# Side-chain requirements of a nanobody designed against Immunity protein 8

The target was Immunity protein 8 from Neisseriaceae, or possibly one domain of it: MIKLDLKSINLYDIDFEKFTPEIPDNFHRWIDLDIGIEGEQGSSIFSLCICSPKWISHHCNKEGFFWSNALILEQFDHKIIKSEIDKILEYCSKETWDLTLSNLLRFFSWEFEDYNPNT

The starting binder was a 126-residue nanobody: EVQLVESGGGLVQPGGSLRLSCAASGRISSIRSMAWYRQAPGKGRELVAGISRRGFLTYADSVKGRFTISRDNAKNTLYLQMNSLRPEDTAVYYCVAVVPTESGDPLSDNGFKRYWGQGTLVTVSS

Predicted complex (target, then binder):
């Protein structure tokens, strides 16, 4: 069983623990996660959108959209966000890196994904 | 904001070797990870190898054991050593710098911004 090691959480160049949105129940931000394998050197970067239902409602106009790689919560809370991330990392852990990575990609964007035609 | 220049491509016989280089300039302090992607005629761009800021290495299965990615942080240069080249390795090779996005629209973003070089052609043929 692979054991994931979460080294840090950041918002671009700001420590996650020092960030607070201007409006606690109306926000949208990308956070990045340095994730590695316990007992091995290095980590790879994954990204997750955190946002609130009010933000989604404000940006959900007359047309629908598909969305993935988001953690949705009513109010911004550092402890809740970290706790939910830790739960997902435990869920994603499998016997091999390839299986673990496959699960991680269901919840997070990965820095080395194949070319996306929308970029 | 970030400029990437590749060099080292060319024509080589099967079984030969090439070393690609990529010099980064501009706002290089924002770069978190770098990679080589390649595009063969009529195909999409695919990851060849990546190196994360903290040293995590990723290789495509088709190049494992033959290619080696490395990075010289003092020179801000990314390398790809390609050994035992095959005709299937023929492609334009792109250097890529990966920067996490500060903030973005979830409808059009995936949390990363990628800067691409112009590419260098590698042809493996008799």
């Amino acid at each position: 069983m692979i054991k994931l090691d979460l080294k840090s959480i950041n918002l671009y160049d700001i420590d996650f623990e020092k960030f607070t949105p201007e409006i606690p129940d109306n926000f949208h931000r990308w956070i990045d996660l340095d994730i590695g394998i316990e007992g091995e050197q290095g980590s790879s970067i994954f990204s997750l959108c955190i946002c609130s239902p009010k933000w989604i409602s404000h940006h959900c106009n007359k047309e629908g959209f598909f969305w993935s790689n988001a953690l949705i919560l009513e109010q911004f809370d550092h402890k809740i966000i970290k706790s939910e991330i830790d739960k997902i990392l435990e869920y994603c852990s499998k016997e091999t890196w390839d299986l673990t990575l496959s699960n991680l990609l269901r919840f997070f964007s990965w820095e080395f994904e194949d070319y996306n035609p929308n970029t | 904001e970030v400029q990437l220049v590749e060099s080292g491509g060319g024509l080589v016989q099967p079984g030969g070797s090439l070393r690609l280089s990529c010099a980064a300039s501009g706002r290089i302090s924002s770069i978190r990870s770098m990679a080589w992607y390649r595009q063969a005629p009529g195909k999409g761009r695919e990851l060849v190898a990546g190196i994360s800021r903290r040293g995590f290495l990723t290789y495509a299965d088709s190049v494992k054991g033959r290619f080696t990615i490395s990075r010289d942080n003092a020179k801000n240069t990314l390398y790809l050593q390609m050994n035992s080249l095959r005709p299937e390795d023929t492609a334009v090779y792109y250097c890529v710098a990966v920067v996490p996005t500060e903030s973005g629209d979830p409808l059009s973003d995936n949390g990363f911004k990628r800067y691409w070089g112009q590419g260098t052609l590698v042809t493996v043929s008799s």

The site comprised target strands bearing His28, Trp30, Asp32, Asp34 and Ser43 to Ser47, together with loop residues, notably Tyr12 and Ser109 to Asp114. It thus mixed aromatic rings with acidic groups. Numbering is sequential along each chain rather than by antibody convention, and both chains have a Phe112. All structures and binding effects described here were computed, not measured.

## 1. p.Thr58Val

The CDR2 swap p.Thr58Val left predicted binding unchanged. Threonine lay against target Trp110; the similarly sized valine kept that contact and also reached target Phe112. The hydroxyl appeared dispensable, but the starting design was retained.

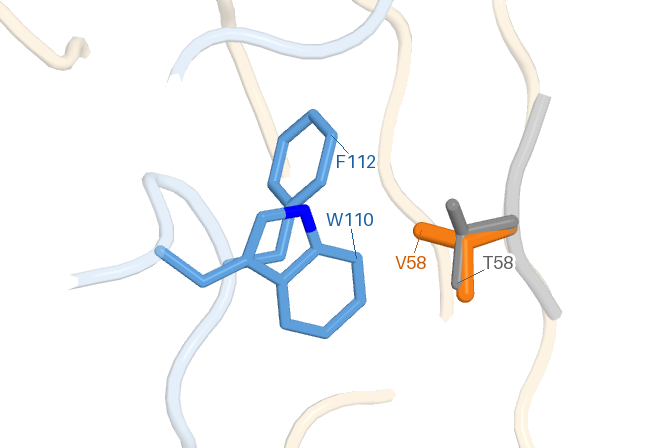
The p.Thr58Val swap, with the old side chain gray, the new one orange, and target Trp110 and Phe112 blue. These views use one predicted model apiece and draw its polar contacts as dashes; a bond that most other predictions lack is treated as absent in the text.

## 2. p.Met34Ile, p.Arg54His and p.Thr58Lys

Combining p.Met34Ile in CDR1 with p.Arg54His and p.Thr58Lys in CDR2 made no appreciable difference, and none was kept. Binder position 34 remained marginal to the interface. Binder positions 53 and 54 lost their salt bridges to target Asp34, while the new lysine paired with target Asp98, perhaps compensating.

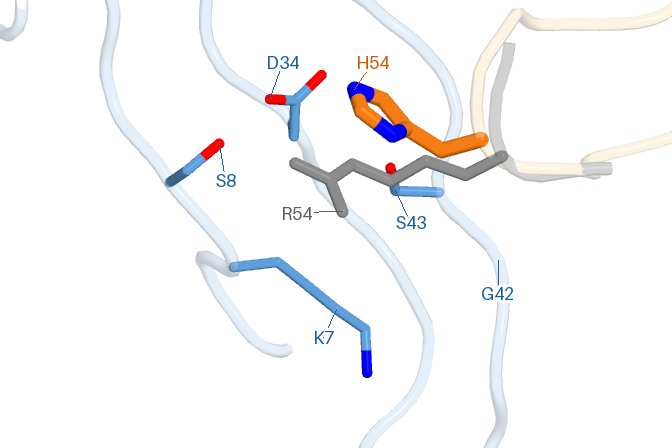
The p.Arg54His swap beside target Asp34, Gly42 and Ser43.

## 3. p.Gly50Tyr

With p.Gly50Tyr in CDR2, the mutant ranked far lower than the starting design. Glycine had only grazed target Phe112, and the tyrosine mutant could not be placed reliably. A ring may not fit where there had been no side chain.

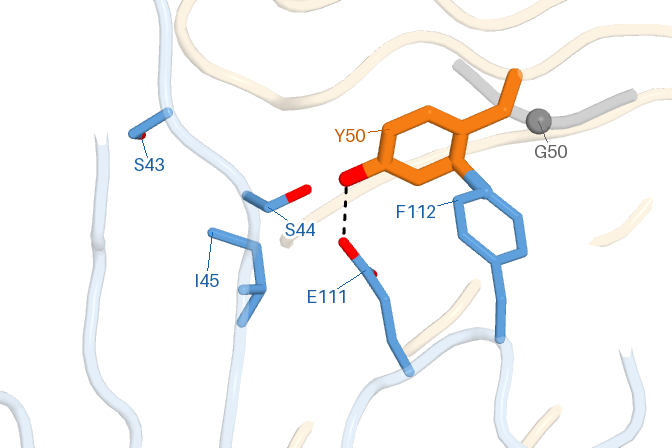
The p.Gly50Tyr swap near target Ser44, Glu111 and Phe112.

## 4. p.Gly50Trp

At the same position, p.Gly50Trp greatly reduced predicted binding. No dependable bound arrangement emerged, so crowding of target Phe112 by the bulky indole remained an inference.

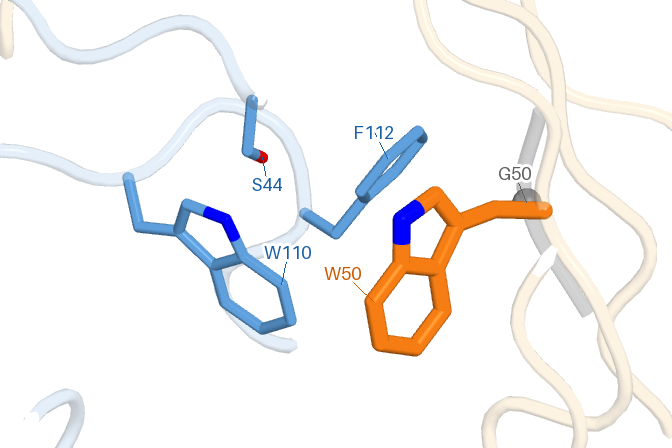
The p.Gly50Trp swap with target Ser44, Trp110 and Phe112.

## 5. p.Val98Lys

The CDR3 swap p.Val98Lys was predicted to diminish binding. Valine had scarcely met target Glu111, whereas lysine lay along it and hydrogen-bonded to its backbone. However, binder Ser52 lost its bond to that glutamate, and binder Arg53 its salt bridge to target Asp34, suggesting that the longer side chain disturbed the wider fit.

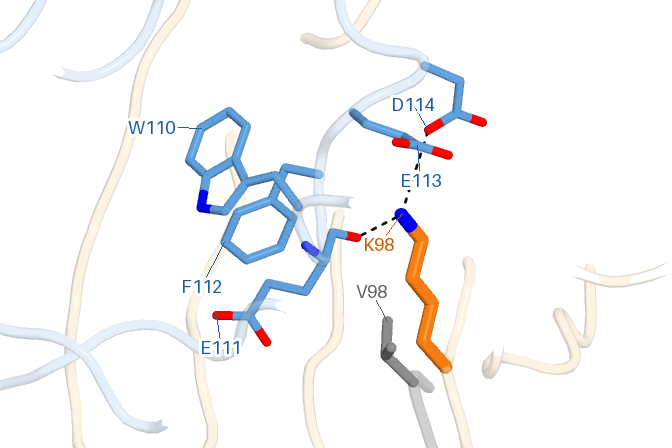
The p.Val98Lys swap beside target Trp110 to Asp114.

## 6. p.Gly50Leu, p.Ser52Glu and p.Val99Ser

When p.Gly50Leu and p.Ser52Glu in CDR2 accompanied p.Val99Ser in CDR3, the modelled interface deteriorated sharply. Binder Ser52 had hydrogen-bonded to target Glu111, which another glutamate might repel, and binder Val99 had only brushed target Tyr12. The mutant's placement was uncertain, and the three effects could not be separated.

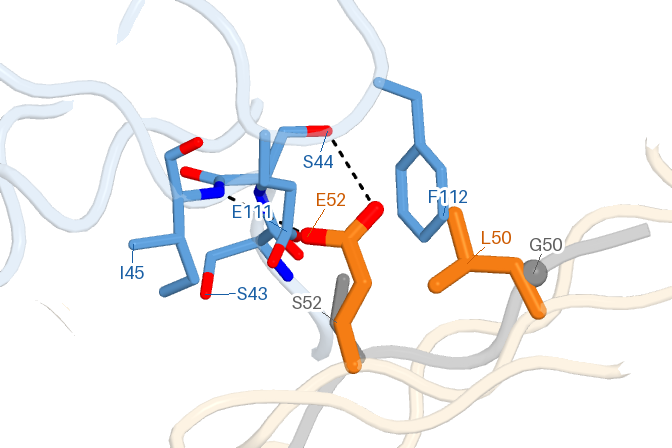
The p.Ser52Glu and p.Gly50Leu swaps near target Ser43, Glu111 and Phe112.

## 7. p.Gly50Leu

On its own, p.Gly50Leu made predicted binding much weaker, again without a trustworthy complex. This swap could therefore account for the preceding result. Aliphatic and aromatic replacements had fared alike, implying little room beside target Phe112.

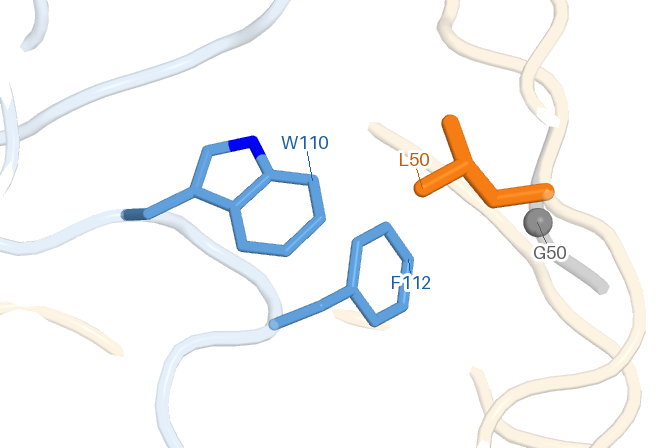
The p.Gly50Leu swap with target Trp110 and Phe112.

## 8. p.Pro106Ser

The CDR3 swap p.Pro106Ser improved predicted binding, giving a new best design so far. Proline had rested against target His28, Trp55 and Trp67, whereas serine only skirted target His28 and Trp30. Elsewhere, binder Tyr37, Arg45 and Glu102 gained hydrogen bonds to target Phe112, Tyr115 and Tyr12, respectively. Releasing proline's backbone constraint may have let the binder settle differently.

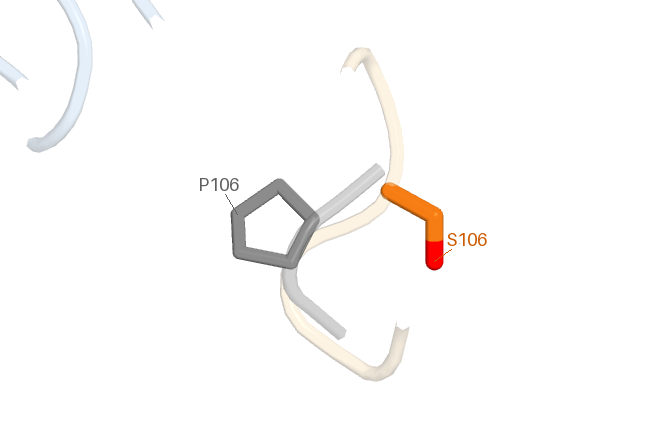
The p.Pro106Ser swap, with the previous binder superimposed on the new pose and no target residue near enough to draw.

## 9. p.Glu102Tyr

Adding p.Glu102Tyr in CDR3 ranked lower than the Ser106 design. The new ring still lay against target Tyr12 but lacked glutamate's hydrogen bond to it, and binder Gly104 lost its backbone bond to target His28. The ring may have displaced the loop.

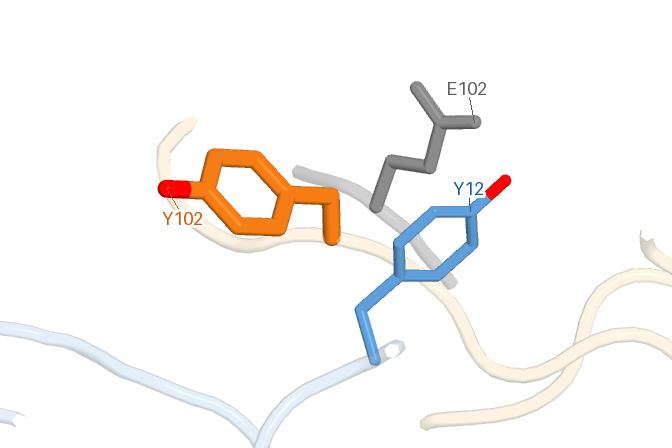
The p.Glu102Tyr swap beside target Tyr12.

## 10. p.Val98Trp

After p.Val98Trp in CDR3, predicted binding was weaker. Tryptophan kept valine's contact with target Glu111, bonded to its backbone and reached target Phe112. Meanwhile, binder Pro100 left target Asp32, and binder Arg114 lost its bond to target Trp110. As with lysine, a larger residue seemed to gain local contacts at the expense of others.

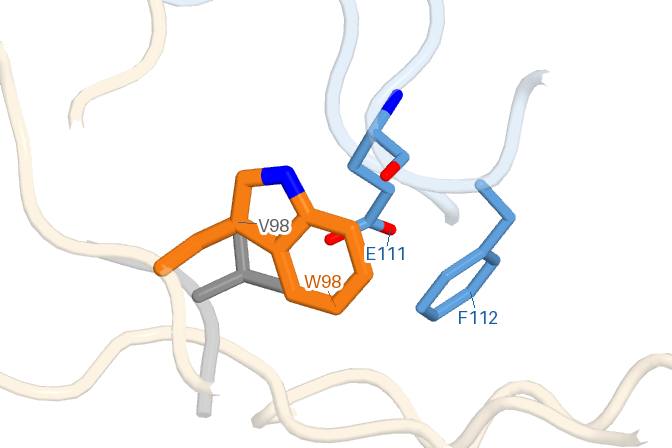
The p.Val98Trp swap with target Glu111 and Phe112.

## 11. p.Arg32Asn, p.Ser33Ala and p.Glu102Pro

The mutant carrying p.Arg32Asn and p.Ser33Ala in CDR1 and p.Glu102Pro in CDR3 ranked about level with the best design so far and was not adopted. Binder positions 32 and 102 stopped hydrogen-bonding to target Tyr12, although proline still touched it. Target Glu111 lost its bonds to binder positions 33 and 52 but gained the new asparagine as a partner, possibly offsetting the loss.

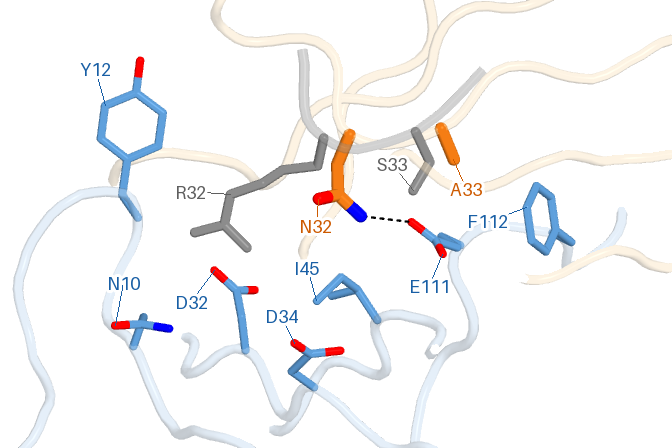
The p.Arg32Asn and p.Ser33Ala swaps among target Tyr12, Ile45, Glu111 and Phe112.

## 12. p.Ser52Val, p.Glu102Trp and p.Leu107His

Together, p.Ser52Val in CDR2 and p.Glu102Trp and p.Leu107His in CDR3 severely reduced predicted binding. Valine exchanged serine's hydrogen bonds to target Ser43 and Glu111 for contact with target Phe112. Tryptophan reached target Ile14 but made no hydrogen bond to target Tyr12, and histidine lost leucine's contact with target Trp55. Both polar and hydrophobic losses may have contributed.

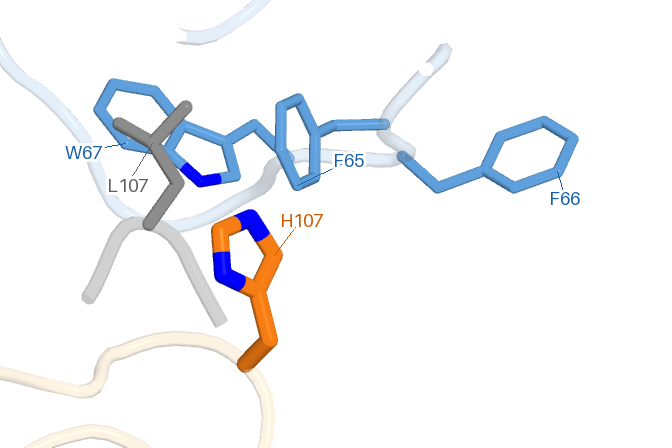
The p.Leu107His swap near target Phe65, Phe66 and Trp67, with the previous binder superimposed on the new pose.

## 13. p.Arg54Lys

With p.Arg54Lys in CDR2, predicted binding was unchanged, and arginine was retained. Its salt bridge to target Asp34 gave way to glancing contact with target Gln41 and Gly42. As in mutant 2, that bridge appeared expendable.

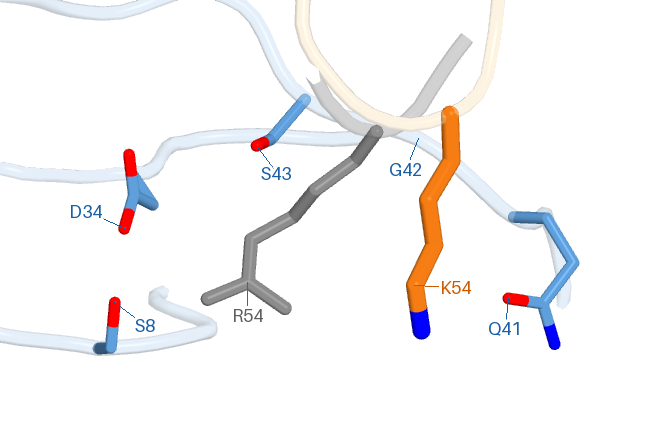
The p.Arg54Lys swap with target Asp34, Gln41 and Gly42.

## 14. p.Phe112Tyr

The CDR3 swap p.Phe112Tyr ranked far lower than the best design so far. Phenylalanine had nestled between target Ile45 to Ser47 and Ser109 to Glu111. Tyrosine added hydrogen bonds to target Trp110 and Glu113 but lost target Ile45 and Phe46, while binder Arg32, Arg45 and Glu102 lost hydrogen bonds. Accommodating the hydroxyl probably drew the ring from its hydrophobic seat.

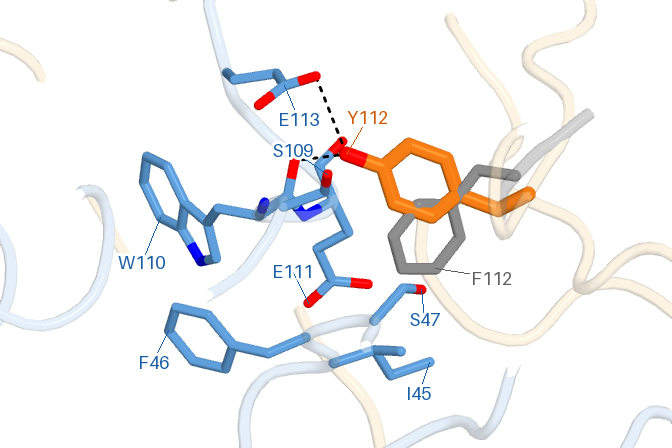
The p.Phe112Tyr swap among target Ile45, Phe46, Trp110 and Glu113.

## 15. p.Gly104Pro, p.Asp109Gly and p.Arg114Lys

Three CDR3 swaps, p.Gly104Pro, p.Asp109Gly and p.Arg114Lys, were jointly predicted to boost binding, and all were carried forward. Proline's backbone bonded to that of target Trp30, while binder Asp105 took over the former glycine's bond to target His28. Binder position 109 largely released target Trp30, and lysine kept arginine's bond to the target backbone at Glu111 but not Trp110. A reshaped loop might explain the gain, although no swap was tested alone.

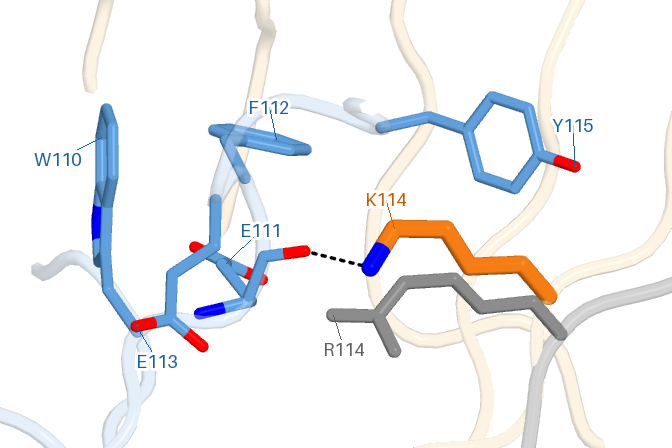
The p.Arg114Lys swap beside target Trp110, Glu111 and Glu113.

## 16. p.Ser33Gly, p.Val98Ile and p.Asn110Thr

On this new background, p.Ser33Gly in CDR1 with p.Val98Ile and p.Asn110Thr in CDR3 reduced predicted binding. Glycine bonded to target Glu111 through its backbone but lost serine's contact with target Phe112; isoleucine touched both, where valine had touched only the latter. The backbone bond of binder position 110 moved from target Ser47 to Ser109, and binder Arg53 lost its salt bridge. No single cause could be assigned.

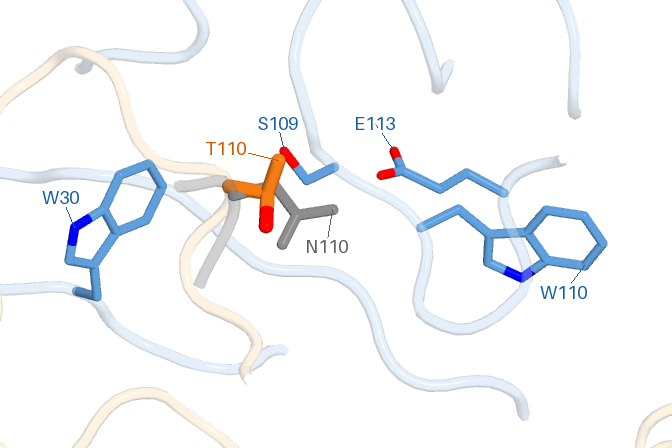
The p.Asn110Thr swap near target Trp30, Ser109 and Trp110.

## 17. p.Arg53Lys, p.Ser103Ile and p.Ser106Arg

With p.Arg53Lys in CDR2 and p.Ser103Ile and p.Ser106Arg in CDR3, the modelled interface deteriorated. Binder Arg53 had paired with target Asp34, bonded to the target Ser43 backbone and lain against target Ile45. Neither the lysine nor the peripheral isoleucine made lasting contact. Binder positions 104 and 106 also lost their backbone bonds to target Trp30, the latter switching to target His28. Changes in either loop could have been responsible.

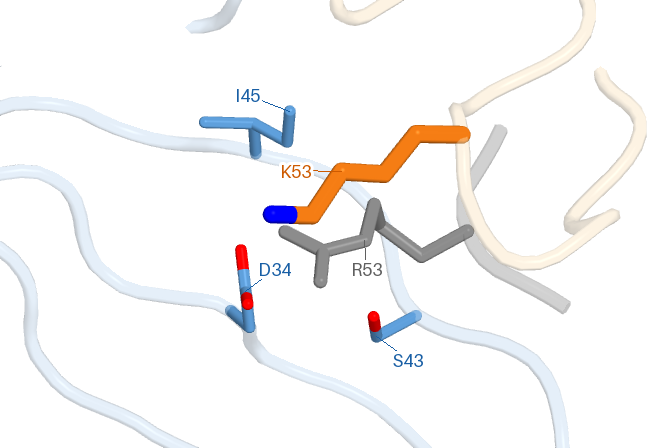
The p.Arg53Lys swap with target Asp34, Ser43 and Ile45.

## The resulting design and the target's preferences

The best design overall was mutant 15, carrying p.Gly104Pro, p.Pro106Ser, p.Asp109Gly and p.Arg114Lys: EVQLVESGGGLVQPGGSLRLSCAASGRISSIRSMAWYRQAPGKGRELVAGISRRGFLTYADSVKGRFTISRDNAKNTLYLQMNSLRPEDTAVYYCVAVVPTESPDSLSGNGFKKYWGQGTLVTVSS

It ranked far higher than the starting design, although its interface was predicted with only moderate confidence.

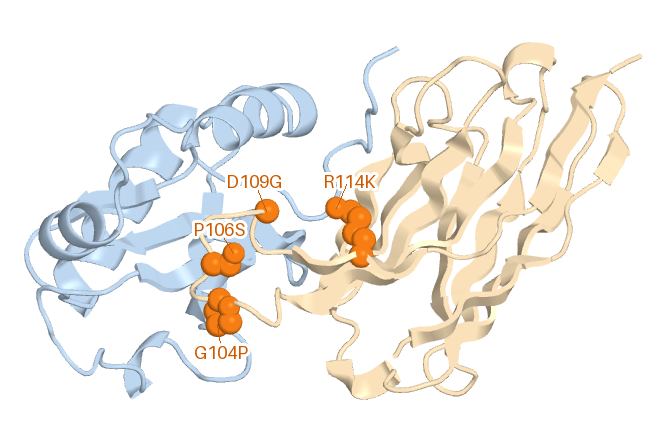
The final complex, with the target pale blue, the binder pale orange and side chains differing from the start as orange spheres.

The predictions favored a binder that held the target's Trp110 to Asp114 loop through Ser33, Tyr37, Leu47 and Ser52, and met the target's Ser43 to Ser47 strand through Arg53, Phe56 and Phe112. The clearest preferences on the binder were glycine at 50, phenylalanine rather than tyrosine at 112, and a compact valine at 98. Combined swaps suggested, less firmly, a small hydrogen-bonding residue at 52, arginine at 53 and a hydrophobic leucine at 107.

In CDR3, the models preferred serine to proline at 106, and Pro104, Gly109 and Lys114 as a set, with the loop backbone bonding to target His28 and Trp30. Binder positions 54 and 58 tolerated the swaps tried. The predictions argued against bulk at binder positions 50 and 98, aromatic rings at 102, and new hydrogen bonds obtained at the cost of established packing.